The target is a Candida glabrata protein, or one domain of it, listed as "Candida glabrata strain CBS138 chromosome K complete sequence".

Target sequence: MGLFSKEPKIENNRANRKKCWESRDKFFSCLDKNDILKPSDGVSKCKAENQQYETDCVSSWVKYFNEKRIVDFKREQMLKQVEEQNAKLSK

Starting nanobody, numbered sequentially along the chain: DVQLVESGGGLVQPGGSLRLSCAASESIVGISSMAWYRQGPGEQRELVAVIRYTGSITYADSVKGRFTISRDNAKNMVYLLMSNLRPEDTAVYYCNRRGFDPWGQGTQVTVSS

Computed backbone of the complex, before any changes:
């Protein structure tokens, strides 16, 4: 180890993951209650929940979960459209 | 950052119609819940209509059956078709995303008796 090693990073352990996931779920629940999909739309309405989420999760996980929320919605919308289209064709 | 620009307001006689437009500077209309609000003279801003990111729509009781909210996700546009306008509909109309604090300039609708 060099004498000038980088500062220790916060390690991604089981307790830190649980804390992050719990804060994420509280923030996303607040978004759901307020009819907000895109997390950046809800940082004012769900201010306390967003602040705790960004505190408890490393920034790369915040970015990942925020993007996943939108991608999952778009995938679900696409599947619904295909199902509706198939139903029309099977008549 | 995303900018929302309202347009289409004007002076109209009672019973008339107007279509308001809201142009978004980025592709957010299909993934944001969008709403029209209005503020009359000396009044608090009130919610008029919501089109949620899911496509679900809700109207204020005072405008049900007269106003229609819609969106065009490909063009990043939200619309408010106002029919059978009344003097009490006179207000500045604002478009915004649900849960977002900053407000645009709005568009003035005046219904003259």
């Amino acid at each position: 180890m060099g004498l000038f090693s980088k500062e220790p990073k916060i390690e991604n352990n089981r307790a830190n993951r649980k804390k992050c996931w719990e804060s994420r779920d509280k923030f996303f629940s607040c978004l759901d209650k307020n009819d907000i999909l895109k997390p950046s739309d809800g940082v004012s309405k769900c201010k306390a929940e967003n602040q705790q989420y960004e505190t408890d999760c490393v920034s790369s996980w915040v970015k990942y979960f925020n993007e996943k929320r939108i991608v999952d919605f778009k995938r679900e919308q696409m599947l619904k459209q295909v199902e509706e289209q198939n139903a029309k064709l099977s008549k | 950052d995303v900018q929302l620009v309202e347009s289409g307001g004007g002076l109209v006689q009672p019973g008339g119609s107007l279509r308001l437009s809201c142009a978004a500077s980025e592709s957010i209309v299909g993934i944001s819940s969008m709403a029209w609000y209005r503020q009359g003279p000396g009044e608090q801003r009130e919610l008029v209509a919501v089109i949620r990111y899911t496509g679900s729509i809700t109207y204020a009781d005072s405008v049900k059956g007269r106003f229609t909210i819609s969106r065009d996700n490909a063009k990043n546009m939200v619309y408010l078709l106002m029919s059978n306008l009344r003097p009490e509909d006179t207000a500045v109309y604002y478009c915004n995303r649900r849960g977002f604090d900053p407000w645009g300039q709005g568009t003035q609708v005046t219904v003259s008796s």

All structures and binding effects described here are computed predictions, not measurements.

## Round 1: I31F

Q: Binder I31, in CDR1, rests against target L37 and I70. Might the I31F variant be expected to bind the target more poorly?

A: Yes, poorer binding is expected, so the starting design stays. The variant cannot be placed reliably on the target. A rigid aromatic ring may fit this hydrophobic patch less well than an aliphatic side chain.

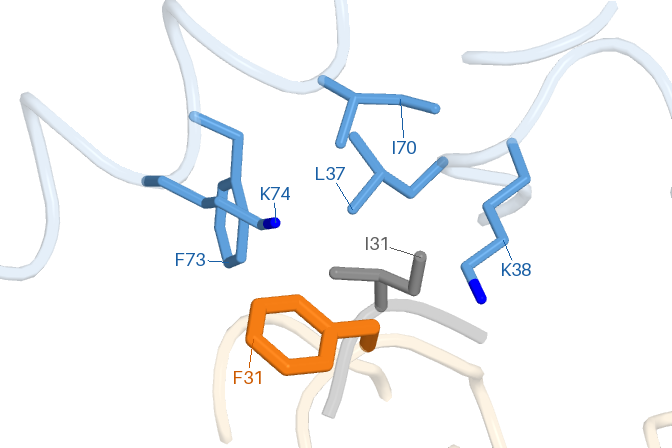
I31F with target L37, K38, I70, F73 and K74, showing the old side chain in gray, the new one in orange and target residues in blue. In every panel, a dashed line is a polar contact in that particular model; the discussion ignores those that don't recur across predictions.

## Round 2: Y53D

Q: Binder Y53, in CDR2, lies against target D35, I36, L37 and F73. Which better describes the Y53D variant: a stronger predicted binder than the starting design, or a weaker one?

A: A far weaker one is predicted, and Y53 stays. No dependable pose emerges. Aspartate probably sacrifices the ring's broad packing while bringing negative charge near target D35.

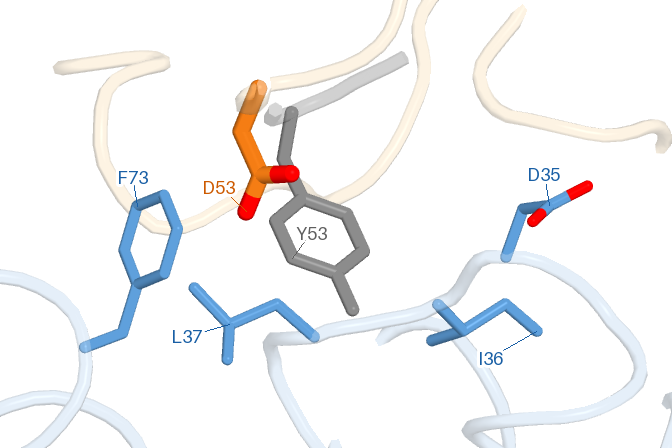
Y53D overlaid on the earlier pose, with target D35, I36, L37 and F73.

## Round 3: S32I/Y53F/R97W/R98Y

Q: Binder S32 hydrogen-bonds to target D41, and binder Y53 contacts target D35, I36, L37 and F73. In CDR3, R97 forms a salt bridge with target D41 close to the like-charged K38, while R98 grazes target N34, D35, I36 and D41. Could you tell me whether S32I/Y53F/R97W/R98Y improves predicted affinity?

A: No, predicted affinity drops sharply, and the set is discarded. There is no reliable pose. Removing two polar partners of target D41 is a plausible cause, but no single substitution can be blamed.

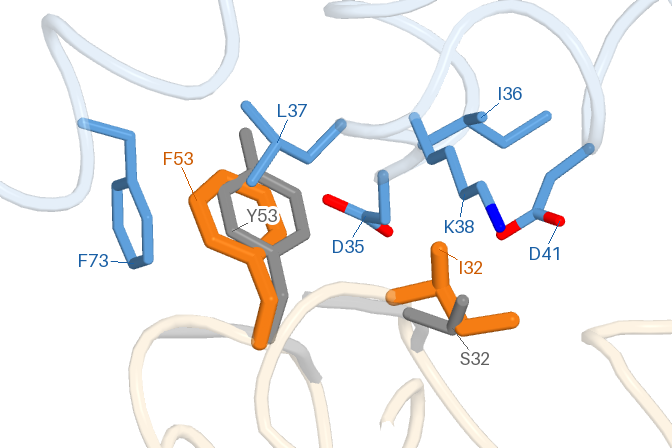
Y53F and S32I overlaid on the earlier pose, with target D35, I36, L37, K38, D41 and F73.

## Round 4: T54R/S56D/G99N/F100M

Q: In CDR2, T54 grazes target F73 and S56 has no consistent contact. In CDR3, G99 skims target I36, D41, S44 and K45, and F100 skims target D41. Weaker or stronger: the modelled binder with T54R/S56D/G99N/F100M?

A: Stronger, by prediction, and it becomes the best design so far. Binder R54 lies against target F73 and pairs with E76, though near the positive K80. Binder M100 rests on target D41, while binder D56 and N99 make no lasting contact. The added packing and salt bridge may explain the gain, but the credit belongs to the set.

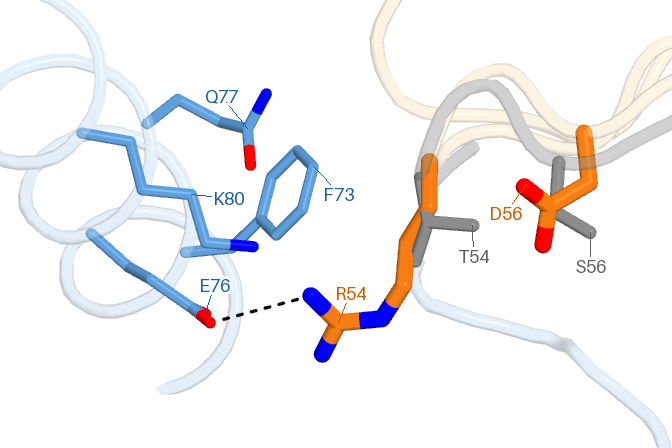
T54R and S56D with target F73, E76, Q77 and K80.

## Round 5: I28L

Q: Binder I28, in CDR1, just brushes target K38. Might the I28L variant be expected to bind more poorly?

A: No; predicted binding is similar, and I28 stays. Leucine brushes target K38 too, so this marginal contact seems indifferent to the branching of the side chain.

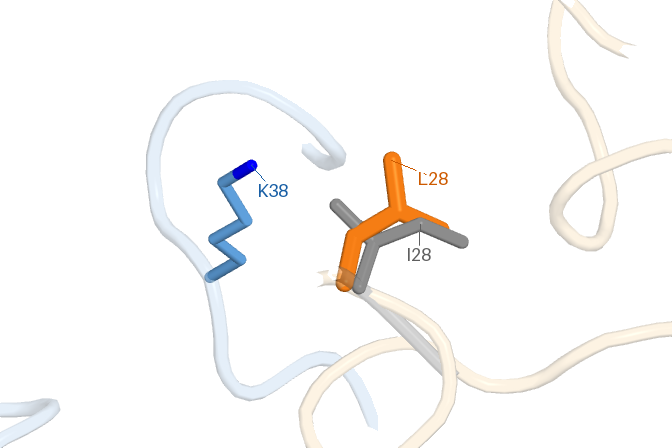
I28L with target K38.

## Round 6: S33N

Q: Binder S33, in CDR1, hydrogen-bonds to the backbone of target D35. Which better describes the S33N variant: a stronger predicted binder than the best design so far, or a weaker one?

A: A stronger one is predicted, and S33N is carried forward. Asparagine keeps the backbone hydrogen bond. Binder I28 now settles against target K38, while binder R52 loses its packing with target D35 but keeps their salt bridge. The longer side chain may reseat the loops, though the contacts offer no clear explanation.

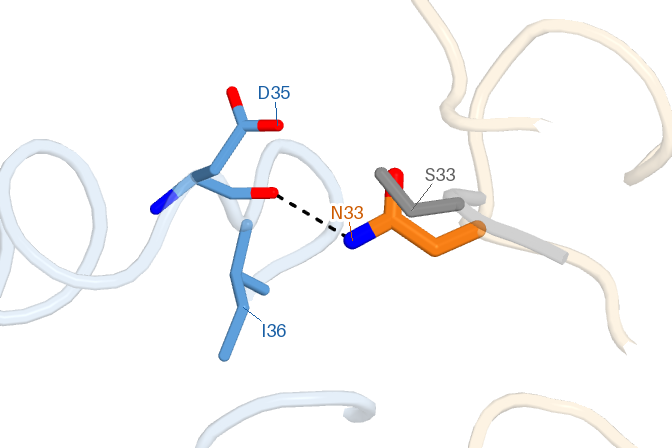
S33N with target D35 and I36.

## Round 7: I28T/S32G/Y53P/R97E

Q: Binder I28 contacts target K38, binder S32 and R97 engage target D41, and binder Y53 covers target D35, I36, L37 and F73. Could you say whether I28T/S32G/Y53P/R97E improves predicted affinity?

A: No, computed affinity falls steeply, and none is kept. No trustworthy pose is found. Losing the aromatic ring and a hydrogen bond, and putting glutamate near target D41, could all contribute.

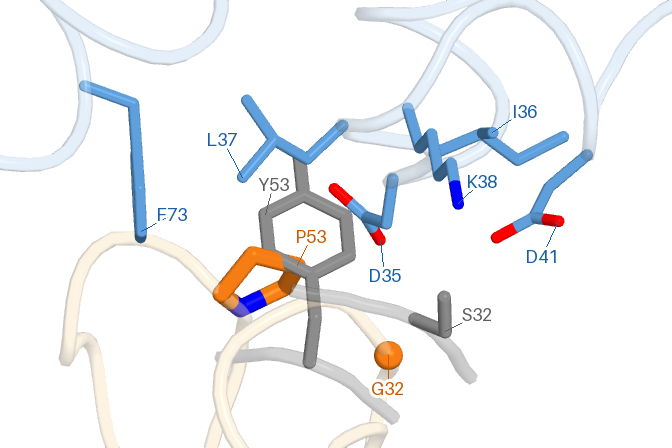
Y53P and S32G with target D35, I36, L37, K38, D41 and F73.

## Round 8: I31K/R52W/R54K/R97H

Q: Binder I31 contacts target L37, K38 and I70. Binder R52 and R97 form salt bridges with target D35 and D41 respectively, and in this model binder R54 only grazes target F73. Weaker or stronger: the modelled binder with I31K/R52W/R54K/R97H?

A: Much weaker, by prediction, so the set is dropped. Its placement is uncertain. It probably disrupts both salt bridges and puts a charge on a hydrophobic patch, effects that cannot be separated here.

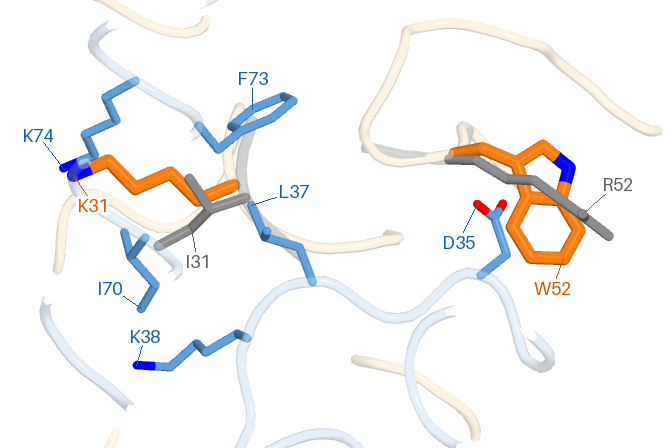
I31K and R52W overlaid on the earlier pose, with target D35, L37, K38, I70, F73 and K74.

## Round 9: R98Y

Q: Binder R98, in CDR3, now has no consistent target contact. Might the R98Y variant be expected to bind more poorly?

A: No; it is expected to bind better, and R98Y is carried forward. Tyrosine has no lasting contact either, and binder R54 is again near target K80, so the contacts do not explain the gain. R98Y also appears in round 3, showing how a losing set can contain a substitution that helps in another setting.

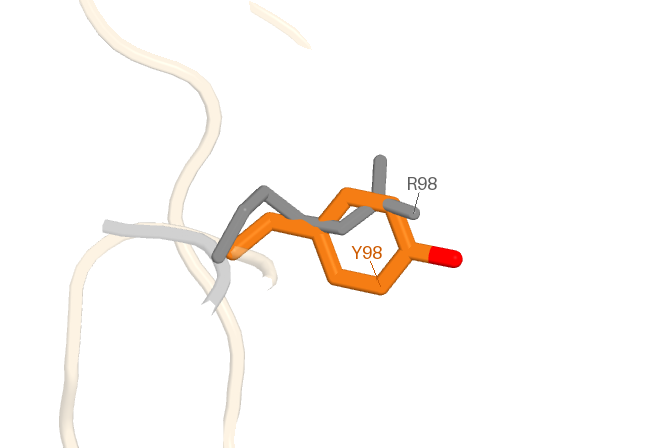
R98Y, with no target residue near enough to draw.

## Round 10: I31V

Q: Binder I31 sits against target L37, K38 and I70. Which better describes the I31V variant: a stronger predicted binder than the best design so far, or a weaker one?

A: Neither; predicted binding is about equal, and I31 stays. Valine retains only the contact with target L37, suggesting that a smaller aliphatic group suffices.

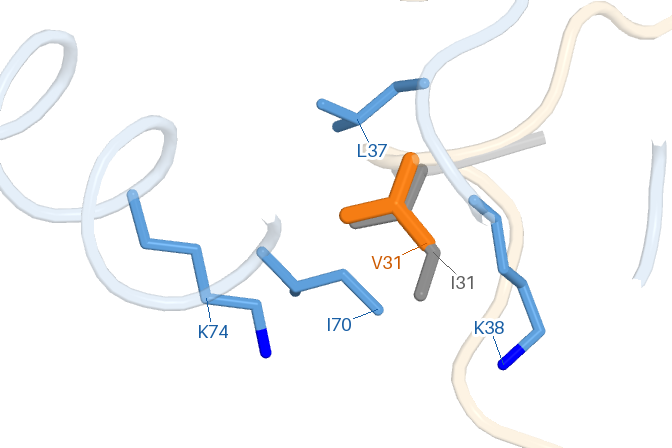
I31V with target L37, K38, I70 and K74.

## Round 11: I31F

Q: Binder I31 still contacts target L37, K38 and I70. Could you tell me whether I31F improves predicted affinity in the present design?

A: No, predicted affinity drops, and I31 stays. Phenylalanine keeps those contacts and also reaches target F73 and K74, but binder I28 loses its packing against target K38. The ring's bulk may unsettle CDR1, which would also fit round 1. Touching more residues need not mean fitting better.

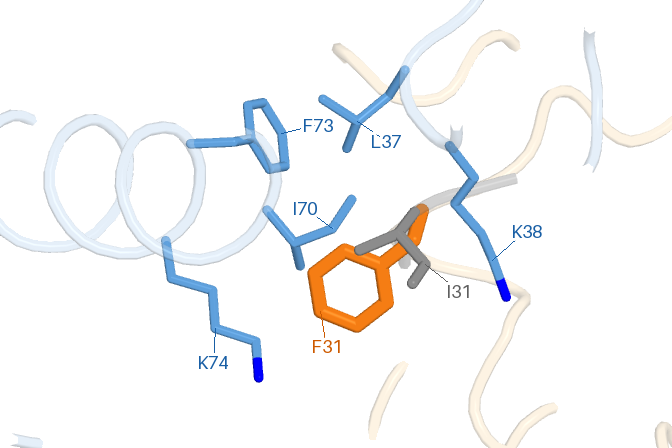
I31F with target L37, K38, I70, F73 and K74.

## Round 12: R54D

Q: Binder R54 lies on target F73 and pairs with target E76, near K80. Weaker or stronger: the modelled binder with R54D?

A: Far weaker, by prediction, so R54 stays. No reliable pose results. Aspartate is probably too short to cover target F73, and repulsion from E76 may outweigh any attraction to K80.

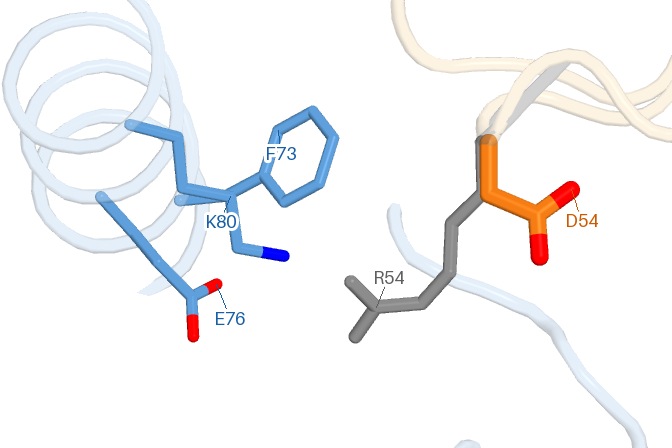
R54D overlaid on the earlier pose, with target F73, E76 and K80.

## Round 13: R97S

Q: Binder R97 forms a salt bridge with target D41. Might the R97S variant be expected to bind more poorly?

A: Yes, poorer binding is expected, and R97 stays. Serine makes no consistent contact, and binder I28 loses its packing against target K38. Arginine's reach and charge probably matter, consistent with the losing sets containing R97W, R97E and R97H.

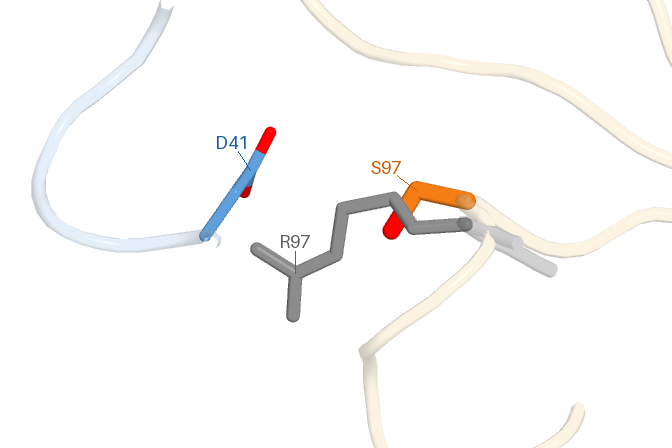
R97S with target D41.

## Round 14: R52N

Q: Binder R52, in CDR2, forms a salt bridge with target D35. Which better describes the R52N variant: a stronger predicted binder than the best design so far, or a weaker one?

A: A much weaker one is predicted, and R52 stays. Asparagine hydrogen-bonds to target D35, but the binder shifts and its R54 leaves target F73, E76 and K80. The salt bridge at position 52 seems to anchor CDR2 in a way that a shorter, neutral side chain cannot.

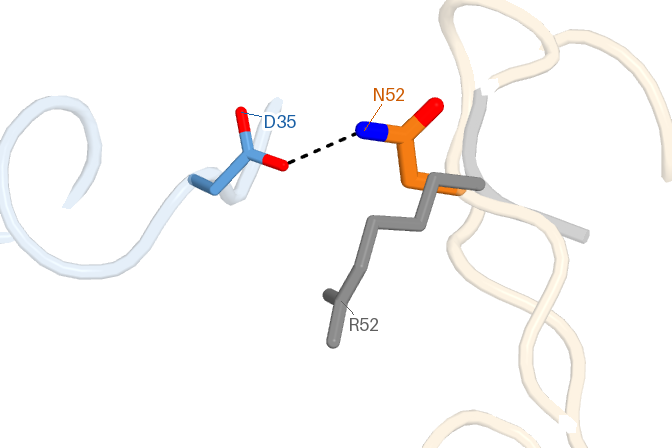
R52N with target D35.

## Round 15: R54Y

Q: Binder R54 contacts target F73 and E76, with K80 nearby. Could you say whether R54Y improves predicted affinity?

A: No, computed affinity drops, and R54 stays. Tyrosine instead rests against target D35 and hydrogen-bonds to it, while binder R52 loses its salt bridge there. The new contact may come at the cost of a more valuable one.

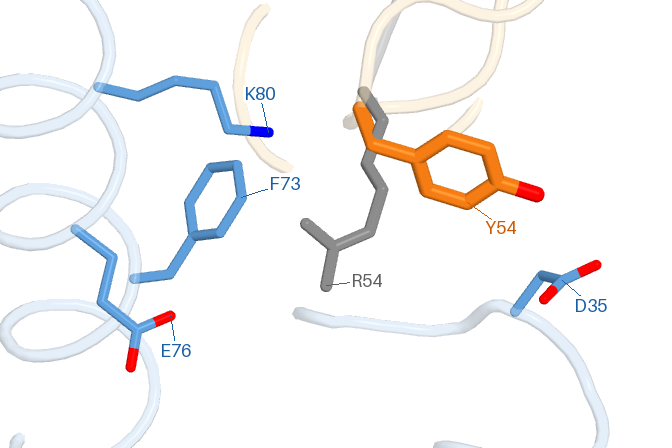
R54Y with target D35, F73, E76 and K80.

## Round 16: Y53F

Q: Binder Y53 lies against target D35, I36, L37 and F73. Weaker or stronger: the modelled binder with Y53F?

A: Neither; predicted binding is about the same, and Y53 stays. Phenylalanine makes the same contacts, suggesting that the ring matters more than the hydroxyl. The salt bridge between binder R54 and target E76 disappears without evident cost.

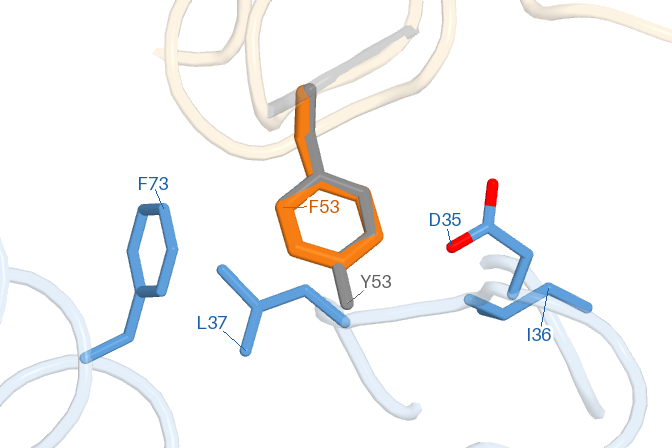
Y53F with target D35, I36, L37 and F73.

## Round 17: G30T

Q: Binder G30, in CDR1, lightly touches target F73. Might the G30T variant be expected to bind more poorly?

A: Yes, poorer binding is expected, and G30 stays. Threonine touches target F73 just as lightly. Binder R54 loses its salt bridge with target E76, but round 16 tolerates that loss, so the contacts leave the result unexplained. The loop may need glycine's backbone freedom.

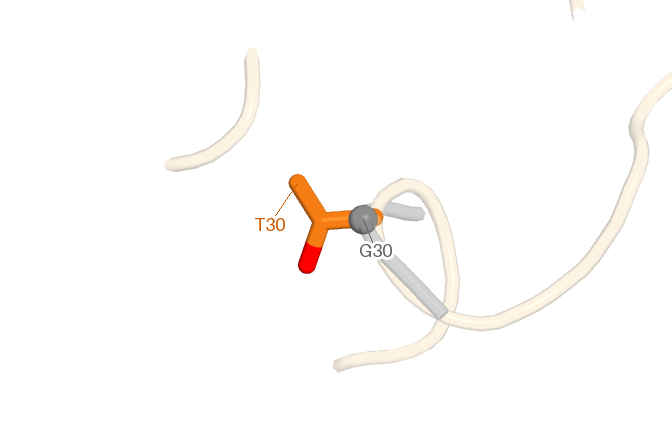
G30T, with no target residue near enough to draw.

## Round 18: Y53D

Q: Binder Y53 still covers target D35, I36, L37 and F73. Which better describes the Y53D variant now: a stronger predicted binder than the best design so far, or a weaker one?

A: A far weaker one is predicted, and Y53 stays. As in round 2, no dependable pose emerges. The gains elsewhere apparently cannot offset exchanging this ring for a negative charge.

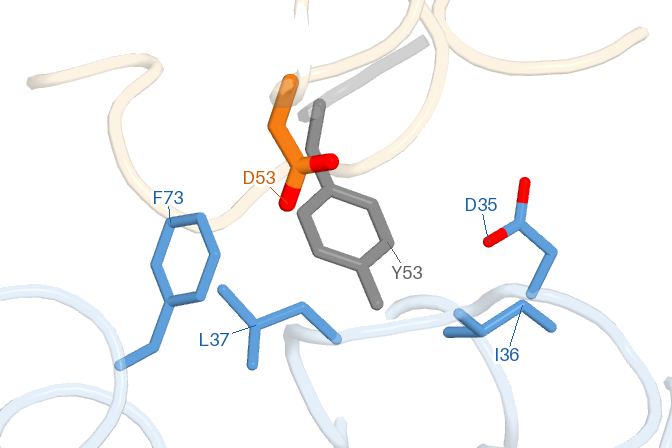
Y53D overlaid on the earlier pose, with target D35, I36, L37 and F73.

## What the predictions favor

The overall best design carries S33N/T54R/S56D/R98Y/G99N/F100M. It is predicted to bind far better than the starting nanobody, with moderate confidence in the modelled interface.

Final sequence: DVQLVESGGGLVQPGGSLRLSCAASESIVGISNMAWYRQGPGEQRELVAVIRYRGDITYADSVKGRFTISRDNAKNMVYLLMSNLRPEDTAVYYCNRYNMDPWGQGTQVTVSS

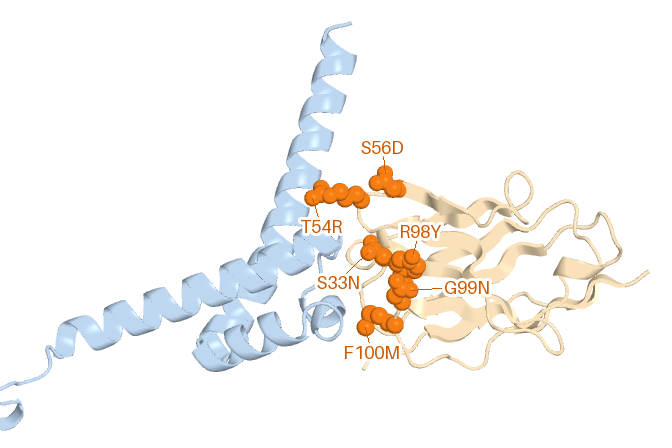
The whole final complex, with the target in pale blue, the binder in pale orange and side chains that differ from the start as orange spheres.

The predictions favor hydrophobic packing flanked by partners for the target's acidic residues. Binder position 53 does best with an aromatic ring, Y or F, against target D35, I36, L37 and F73. Binder position 31 suits an aliphatic I or V against target L37. Arginines at binder positions 52 and 97 pair with target D35 and D41, and another at 54 lies on target F73, although its salt bridge with E76 appears dispensable.

Around these, binder S32 hydrogen-bonds to target D41, and N is preferred to S at binder position 33, facing the backbone of target D35. Binder position 28 accepts I or L. Binder Y98 is favored for reasons the contacts do not reveal, while D56, N99 and M100 are supported only as part of a set.

The predictions argue against aspartate at binder positions 53 or 54, tyrosine at 54, phenylalanine at 31, threonine in place of G30, and short neutral side chains in place of R52 or R97.